A nanobody against prefoldin subunit beta

A methionine, with its long, flexible, oily side chain, lies among the glutamates, lysines and glutamines of a helical surface. That surface belongs to our target, prefoldin subunit beta from the DPANN group of archaea.

The target sequence is: MSEKLAQLQMIEQNLQQLLSQKQQFNGIMVEIDSALEELGKTEDAYKIVGNVMVKVSKPELSKELGEKKERTEIRIKSIEKQEDKLKEKAEALRAEVMEDMNKKEQKKK

The starting nanobody is: QVQLQESGGGLVQAGGSLRLSCAVSGITVRNNAMYWYRQAPGKQRELVAIINPRGGTDYADSAKGRFTISRDNTKNTVYLQMDNLKPEDTAVYYCNAVRKRVDYWGQGTQVTVSS

The two are predicted to dock like this:
């Protein structure tokens, strides 16, 4: 019983870490989408390198942001797959805990 | 829509008692396993107590003999009776349910035990 409860504890911790990572990447996605939208409205593009604003090629910056968006999307999907696996494991483990508790009730009689 | 709402936390002296409540909607406490967790500052959230649909209970070693989980199926509410409280019991206490792979959590209630 205590070993299975400890395993449930670990799974819950890992899910909280994944949620935090996913929220960070979702924030990055919002920033990228905003930048791509603004690039579609302007003739010139600039980016900040260090503390310096540098004029850059609009098509090259758009491509760079698009590639970052794709990489970020892949990371989010990987996190979601990991979440699904952990949720499945937790479901099975909870079923084992409930079965152990039912056996305990029967033996109390 | 499943909602969990904890209450009953507060400040208490060591050796004292508190009863936490978790009001549940969207699912029944009769048909679903219900859990209490706690999280102390700087620590991981830890499982404290379980009540299963048949009414069976189980406890973490740190809670055994001092804490009692119970439920009222008519009020659809889960309780945690905490006796002989110690400063190390200071934490935010969370009610939890899981249904079809989805975790539902309340907002938590703060319990502070002074020495």
């Amino acid at each position: 019983m205590s070993e299975k409860l400890a395993q449930l504890q670990m799974i819950e911790q890992n899910l909280q870490q994944l949620l935090s990572q996913k929220q960070q990447f979702n924030g990055i996605m919002v920033e990228i989408d905003s930048a791509l939208e603004e690039l579609g409205k302007t003739e010139d593009a600039y980016k900040i390198v260090g503390n310096v604003m540098v004029k850059v090629s609009k098509p090259e910056l758009s491509k760079e942001l698009g590639e970052k968006k794709e990489r970020t999307e892949i990371r989010i999907k990987s996190i979601e797959k990991q979440e699904d696996k952990l949720k499945e494991k937790a479901e099975a483990l909870r079923a084992e805990v409930m079965e152990d508790m039912n056996k305990k009730e029967q033996k109390k009689k | 829509q499943v909602q969990l709402q904890e209450s009953g936390g507060g400040l208490v002296q060591a050796g004292g008692s508190l009863r936490l409540s978790c009001a549940v909607s969207g699912i029944t406490v009769r048909n679903n396993a219900m859990y209490w967790y706690r999280q102390a500052p700087g620590k991981q959230r830890e499982l404290v107590a379980i009540i299963n649909p048949r009414g069976g209970t189980d406890y973490a070693d740190s809670a055994k003999g001092r804490f009692t989980i119970s439920r009222d199926n008519t009020k659809n509410t889960v309780y945690l009776q905490m006796d002989n409280l110690k400063p190390e019991d200071t934490a935010v206490y969370y009610c939890n349910a899981v249904r079809k792979r989805v975790d539902y959590w309340g907002q938590g209630t703060q319990v502070t035990v002074s020495s």

Every structure and outcome here is computed, and none is measured in an experiment. Residues are numbered sequentially along each chain, without an antibody scheme, which makes our methionine Met101. Each step is made on the best design so far, the baseline, and judged against it.

Relative to the starting design, would Asp58 to Arg in the binder's CDR2 loop, with Arg101 to Lys in CDR3, be expected to raise or lower binding? Lower it, most likely. One replacement reverses a charge and the other preserves one, but neither design can be placed reliably on the target, so contacts offer no explanation.

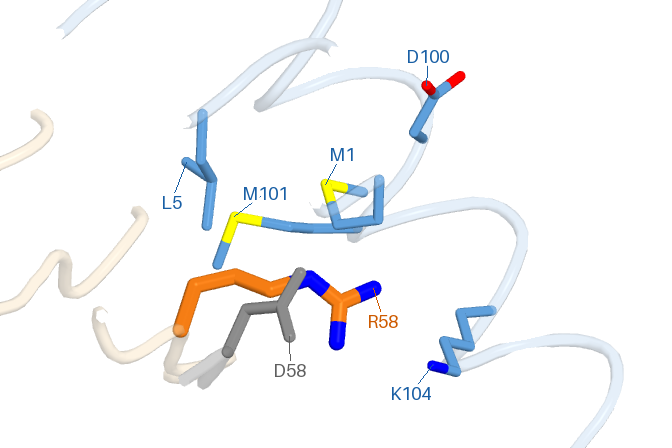
Binder Asp58 to Arg, with the old side chain gray, the new one orange, and target residues, including Asp100, Met101 and Lys104, blue. Only one of the repeated predictions is pictured each time, with dashes for its possible hydrogen bonds; the text follows the consensus of the predictions, so the two can differ.

Does Ile50 to Arg, in CDR2, weaken or strengthen the predicted association? It weakens it. A compact hydrophobic side chain becomes long and charged, though without a dependable pose for either design we cannot say what it meets.

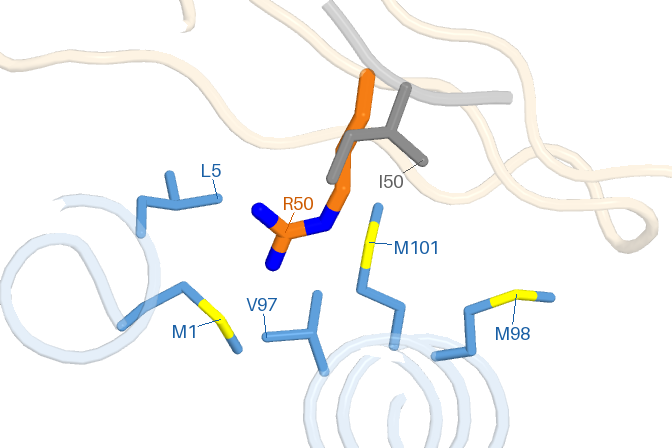
Binder Ile50 to Arg, with target Leu5, Val97, Met98 and Met101.

Can you tell me whether Asp58 to Met in CDR2, with Val98 to Gln in CDR3, improves the modelled affinity? No, it holds about steady. One position loses its charge and the other turns polar, yet the binder's placement remains uncertain. We keep the starting design.

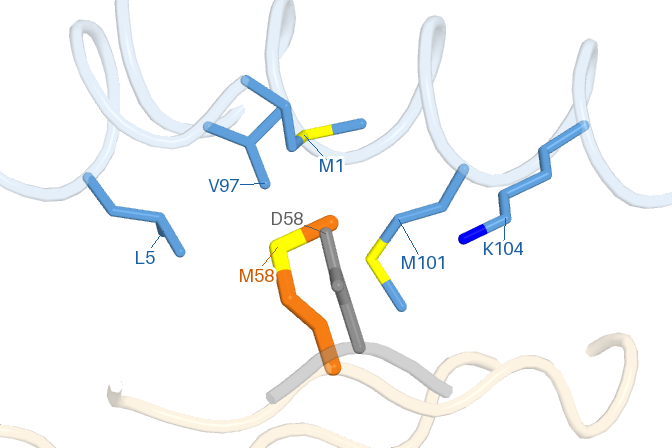
Binder Asp58 to Met, with target Met1, Leu5, Met101 and Lys104.

Is Gly56 to Val in CDR2, with Lys100 to Gly in CDR3, likely to hurt the interaction? No, it is predicted to help, and both replacements enter the baseline. A credible pose now emerges, in which Val56 rests against target Met101 and Glu105 while Gly100 only grazes target Glu91. Valine may supply useful nonpolar surface, or losing the lysine may let CDR3 fit, but we cannot divide the credit.

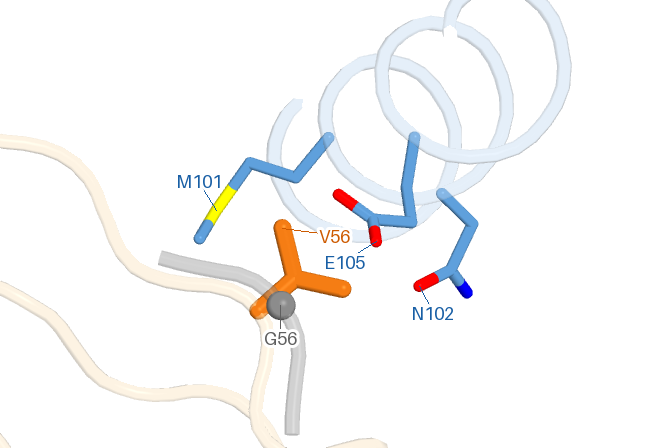
Binder Gly56 to Val, with target Met101, Asn102 and Glu105.

Briefly, what does Ile50 to Pro do to predicted binding? It impairs it. In the baseline, Ile50 lies against target Met101, a natural pairing of hydrophobic side chains, and with proline the pose becomes uncertain. Proline has less reach and constrains the backbone, and either could spoil that fit.

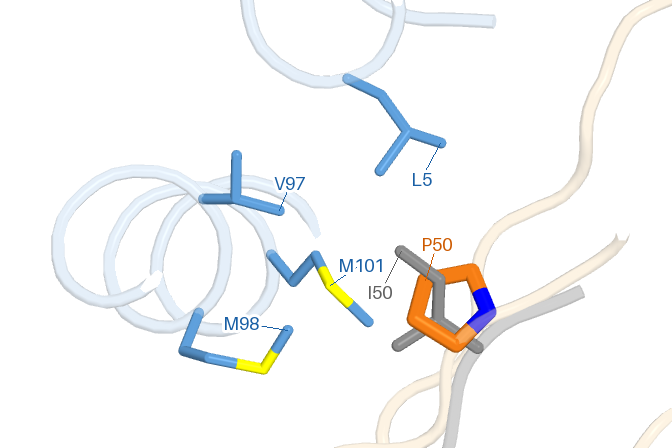
Binder Ile50 to Pro, with target Val97, Met98 and Met101.

Could Val56 to Asn cost the binder some of its modelled grip? No, the grip stays much as before. Asparagine keeps valine's contacts with target Met101 and Glu105 and adds hydrogen bonds to the Met101 backbone and to Asn102. Those bonds may only repay the cost of taking an amide out of water. Val56 stays.

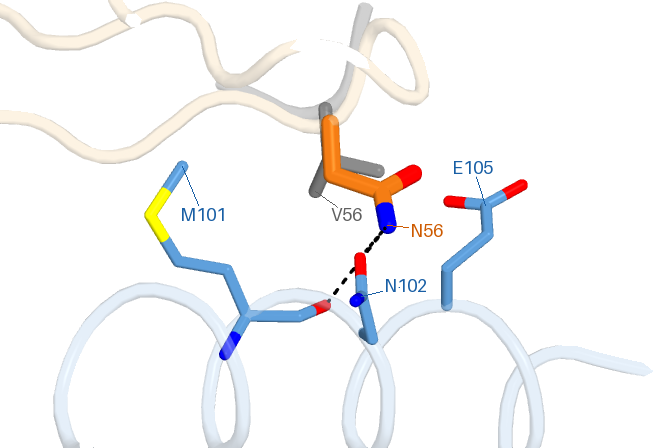
Binder Val56 to Asn, with target Met101, Asn102 and Glu105.

Would Asp58 to Glu be expected to raise or lower binding relative to the baseline? Raise it, most likely, and we carry it forward. Aspartate touches target Met101, whereas glutamate also reaches Met1 and Leu5 and forms a salt bridge with Lys104. The charge is the same, so the gain plausibly comes from the extra methylene, which brings the carboxylate within range of the lysine.

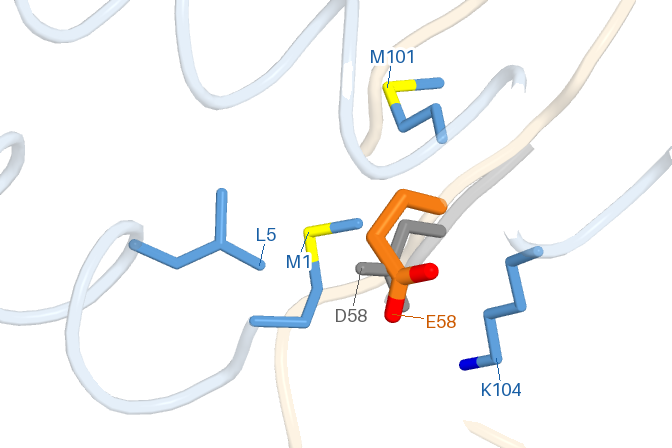
Binder Asp58 to Glu, with target Met1, Leu5, Met101 and Lys104.

Does Ile50 to Asn weaken or strengthen the computed association? It weakens it greatly. Where isoleucine sits against target Met101, the variant has no trustworthy placement at all. Asparagine is not much smaller but is polar, which suggests that this spot needs hydrophobic character as well as bulk.

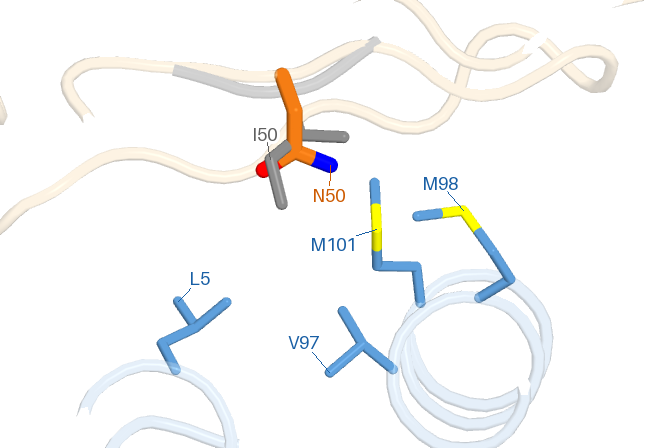
Binder Ile50 to Asn, laid onto the baseline pose, with target Val97, Met98 and Met101.

Would you say that Arg101 to Lys, on its own, improves the predicted affinity? No, it is about level, and arginine stays. Either side chain lies along target Lys87 and Glu88, and the salt bridge moves from target Glu91 to Glu88. With glutamates a helical turn apart, this patch seems able to accommodate either positive residue.

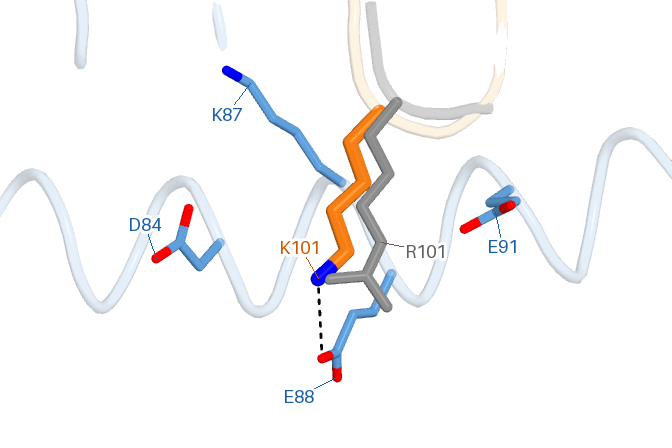
Binder Arg101 to Lys, with target Lys87, Glu88 and Glu91.

Is Ile50 to Ser likely to hurt the interaction? Yes, it is predicted to hurt badly. Serine is small and polar, probably unable to cover target Met101 as isoleucine does, and the binder again finds no convincing position.

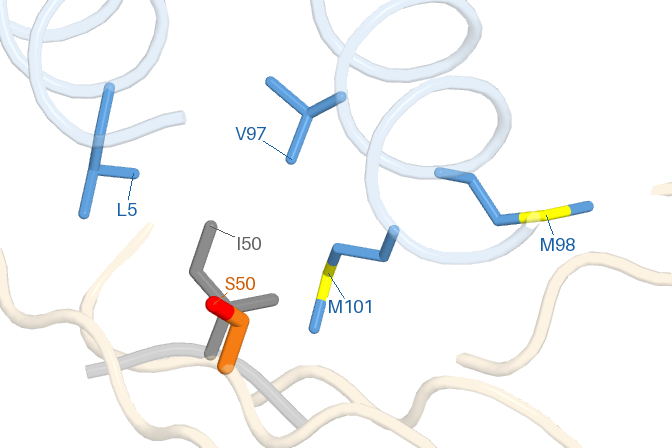
Binder Ile50 to Ser, with target Leu5, Val97, Met98 and Met101.

In brief, what about Arg54 to Asp, in CDR2? It has no appreciable effect on predicted binding, and Arg54 stays. Arginine leans on target Asn102, while aspartate just brushes target Gln82 with the binder docked differently. We are therefore comparing different arrangements, and the tie does not show that the original one tolerates a reversed charge.

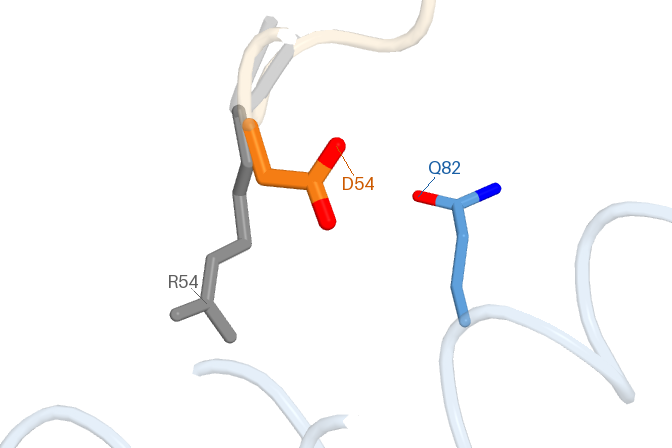
Binder Arg54 to Asp, with the baseline laid onto the variant's pose and target Gln82 drawn.

Could Asp103 to Gln, in CDR3, cost the binder some of its grip? No, the predicted grip tightens greatly, and this becomes the baseline. Aspartate holds its negative charge close to target Glu12, whereas neutral glutamine makes a hydrogen bond to it, apparently turning a repulsion into an attraction. The binder's framework gains contacts too: Tyr37 meets target Glu12, Glu46 meets target Gln9, and the Arg45 backbone hydrogen-bonds to target Gln13. Relieving a local conflict may let a whole face settle in.

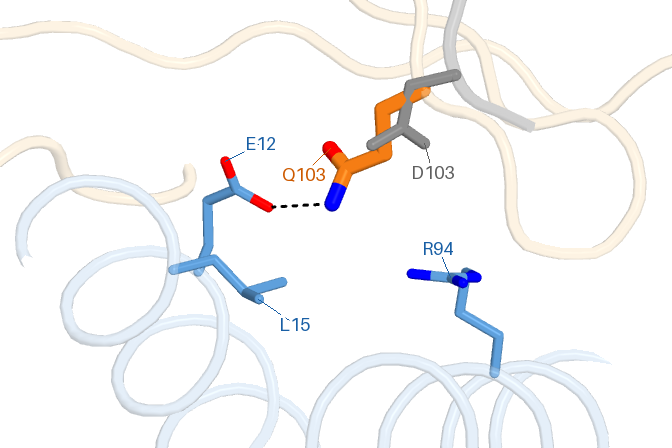
Binder Asp103 to Gln, with target Glu12, Leu15 and Arg94.

Relative to this baseline, would Arg54 to Asp be expected to raise or lower binding? Lower it, most likely, and by a lot. Arginine still contacts target Asn102, and the aspartate variant cannot be placed with confidence. The same replacement makes little difference on the previous baseline, so a result belongs to the design it is tried on. Perhaps there is now more to lose.

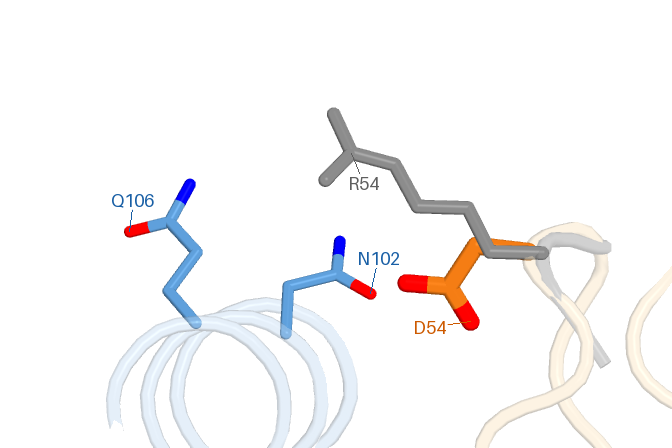
Binder Arg54 to Asp, laid onto the baseline pose, with target Asn102 and Gln106.

Does Asn52 to Pro, in CDR2, weaken or strengthen the modelled association? It weakens it sharply. Asn52 nestles against target Met98 and Met101 and hydrogen-bonds to Asn102, while proline, which has no hydrogen to donate, keeps only Met101. Elsewhere, binder Glu46 and Leu47 lose their packing against target Gln9 and Leu5. The Arg45 backbone trades its hydrogen bond to target Gln13 for bonds to Gln9 and Gln16, and the Gly55 backbone bonds to target Glu105, but these gains evidently do not compensate.

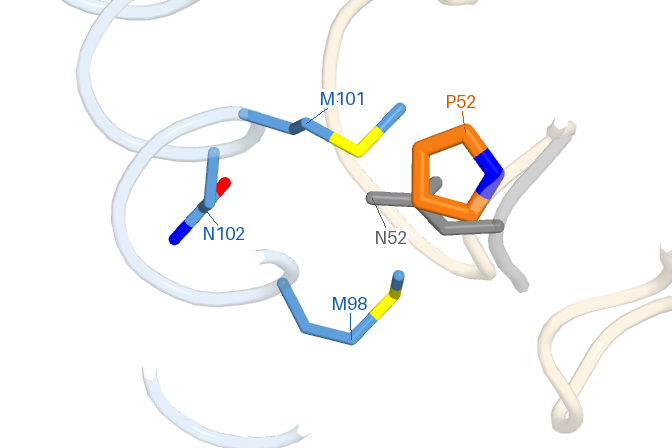
Binder Asn52 to Pro, with target Met98, Met101 and Asn102.

Can you tell me whether Gly100 to Met improves the computed affinity? No, it drops steeply. Glycine lightly touches target Glu91 and Arg94, and methionine, for all its length, finds no lasting partner. Binder Gln44 gains a hydrogen bond to target Gln13, but Glu46, Arg101 and Trp105 lose contact with target Gln9, Lys87 and Glu12, respectively. The loop may need glycine's small size or backbone freedom.

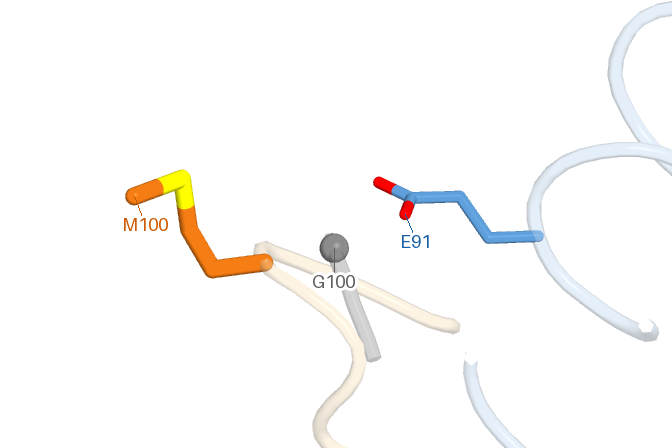
Binder Gly100 to Met, with target Glu91.

Is Arg54 to Ile likely to hurt the interaction? Yes, the predicted loss is large. Arginine's contact with target Asn102 gives way to an uncertain pose. A branched hydrocarbon may be a poor match for this polar end of the site.

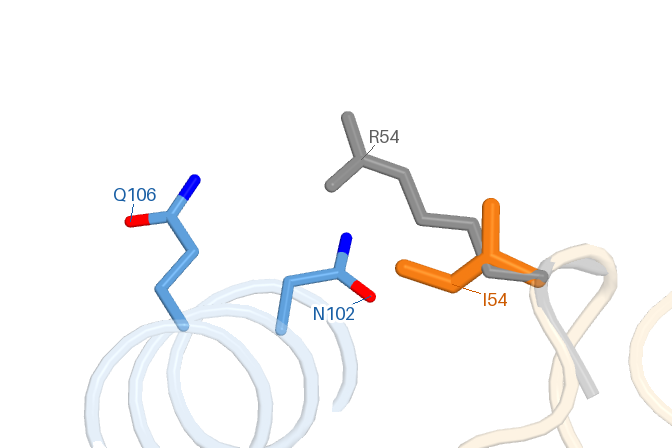
Binder Arg54 to Ile, laid onto the baseline pose, with target Asn102 and Gln106.

Briefly, what about Arg54 to Tyr? It severely impairs predicted binding. The binder adopts another pose, where tyrosine, in place of the contact with target Asn102, lies against Leu15, Leu19, Glu83 and Lys87 and hydrogen-bonds to Glu83. A residue can thus look well accommodated while the design as a whole fares much worse.

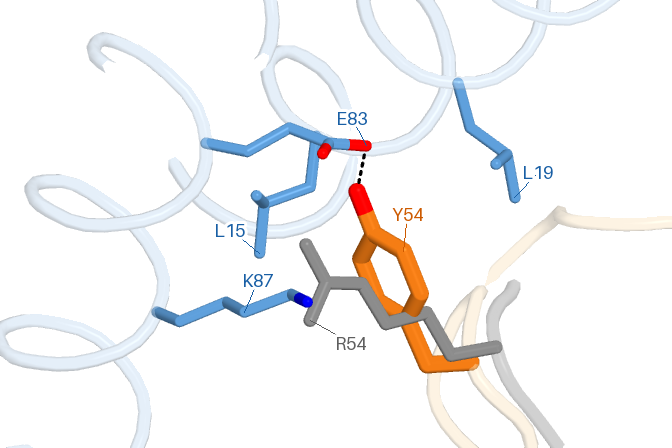
Binder Arg54 to Tyr, with the baseline laid onto the variant's pose, beside target Leu15, Leu19, Glu83 and Lys87.

Could Arg54 to Ser with Tyr59 to Arg, both in CDR2, cost the binder some of its grip? Yes, the modelled grip loosens. Serine hydrogen-bonds to target Asn102, where arginine rests against it, and Arg59 has no stable contact to replace tyrosine's faint touch on target Leu5. The Arg45 backbone loses its bond to target Gln13, and Leu47 and Trp105 come away from target Leu5 and Glu12. Those framework losses may explain the decline, but we cannot assign it to either replacement.

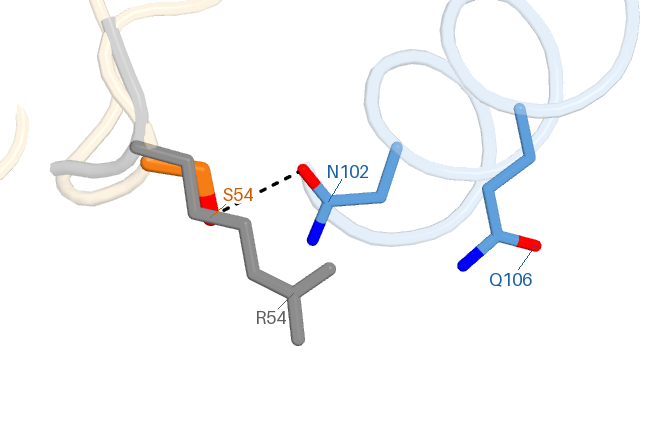
Binder Arg54 to Ser, with target Asn102 and Gln106.

Would Asn52 to Thr be expected to raise or lower binding? Lower it, most likely, and by a wide margin. Threonine still meets target Met98 and Met101, but the hydrogen bond to Asn102 goes, as does binder Glu46's contact with target Gln9. Proline shares those losses, which suggests that asparagine's amide helps hold the binder in register.

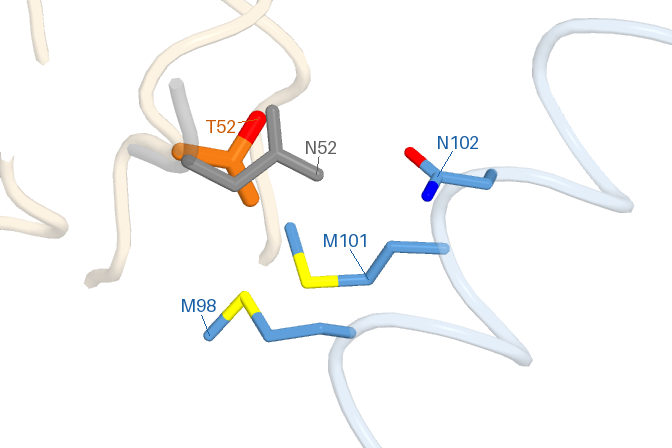
Binder Asn52 to Thr, with target Met98, Met101 and Asn102.

The best design overall carries Gly56 to Val, Asp58 to Glu, Lys100 to Gly and Asp103 to Gln. It is predicted to bind far better than the start, with moderate confidence in the modelled interface.

Its sequence is: QVQLQESGGGLVQAGGSLRLSCAVSGITVRNNAMYWYRQAPGKQRELVAIINPRGVTEYADSAKGRFTISRDNTKNTVYLQMDNLKPEDTAVYYCNAVRGRVQYWGQGTQVTVSS

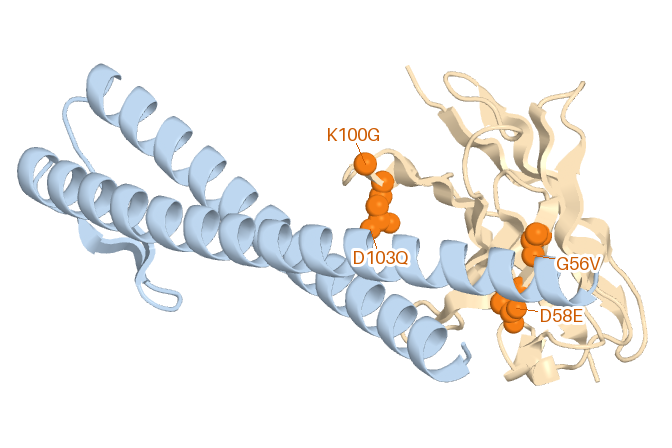
The final complex, with the target pale blue, the binder pale orange and the side chains that differ from the start as orange spheres.

So what does this target want from a binder? Around target Met101, the predictions favor a CDR2 that combines nonpolar packing with well-placed polar groups. That means hydrophobic Ile50, the Asn52 amide bonded to target Asn102, valine or asparagine at 56, and Glu58, long enough to reach target Lys104. They also favor keeping Arg54, although its modest contact does not fully explain its importance.

In CDR3, they favor glycine over methionine at 100, arginine or lysine at 101 facing target Glu88 and Glu91, and a neutral hydrogen-bonding Gln103 beside target Glu12. Binder Ala33, Tyr35 and Val98 cover the patch at target Arg94 and Met98, and the framework lies along the target helix from Leu5 to Gln13, though no step tests these positions alone.

The predictions argue against a negative charge beside target Glu12, a polar residue or proline at binder position 50, and giving up the amide at 52. They also caution against trusting a new local contact when it comes with a shifted pose or lost framework packing.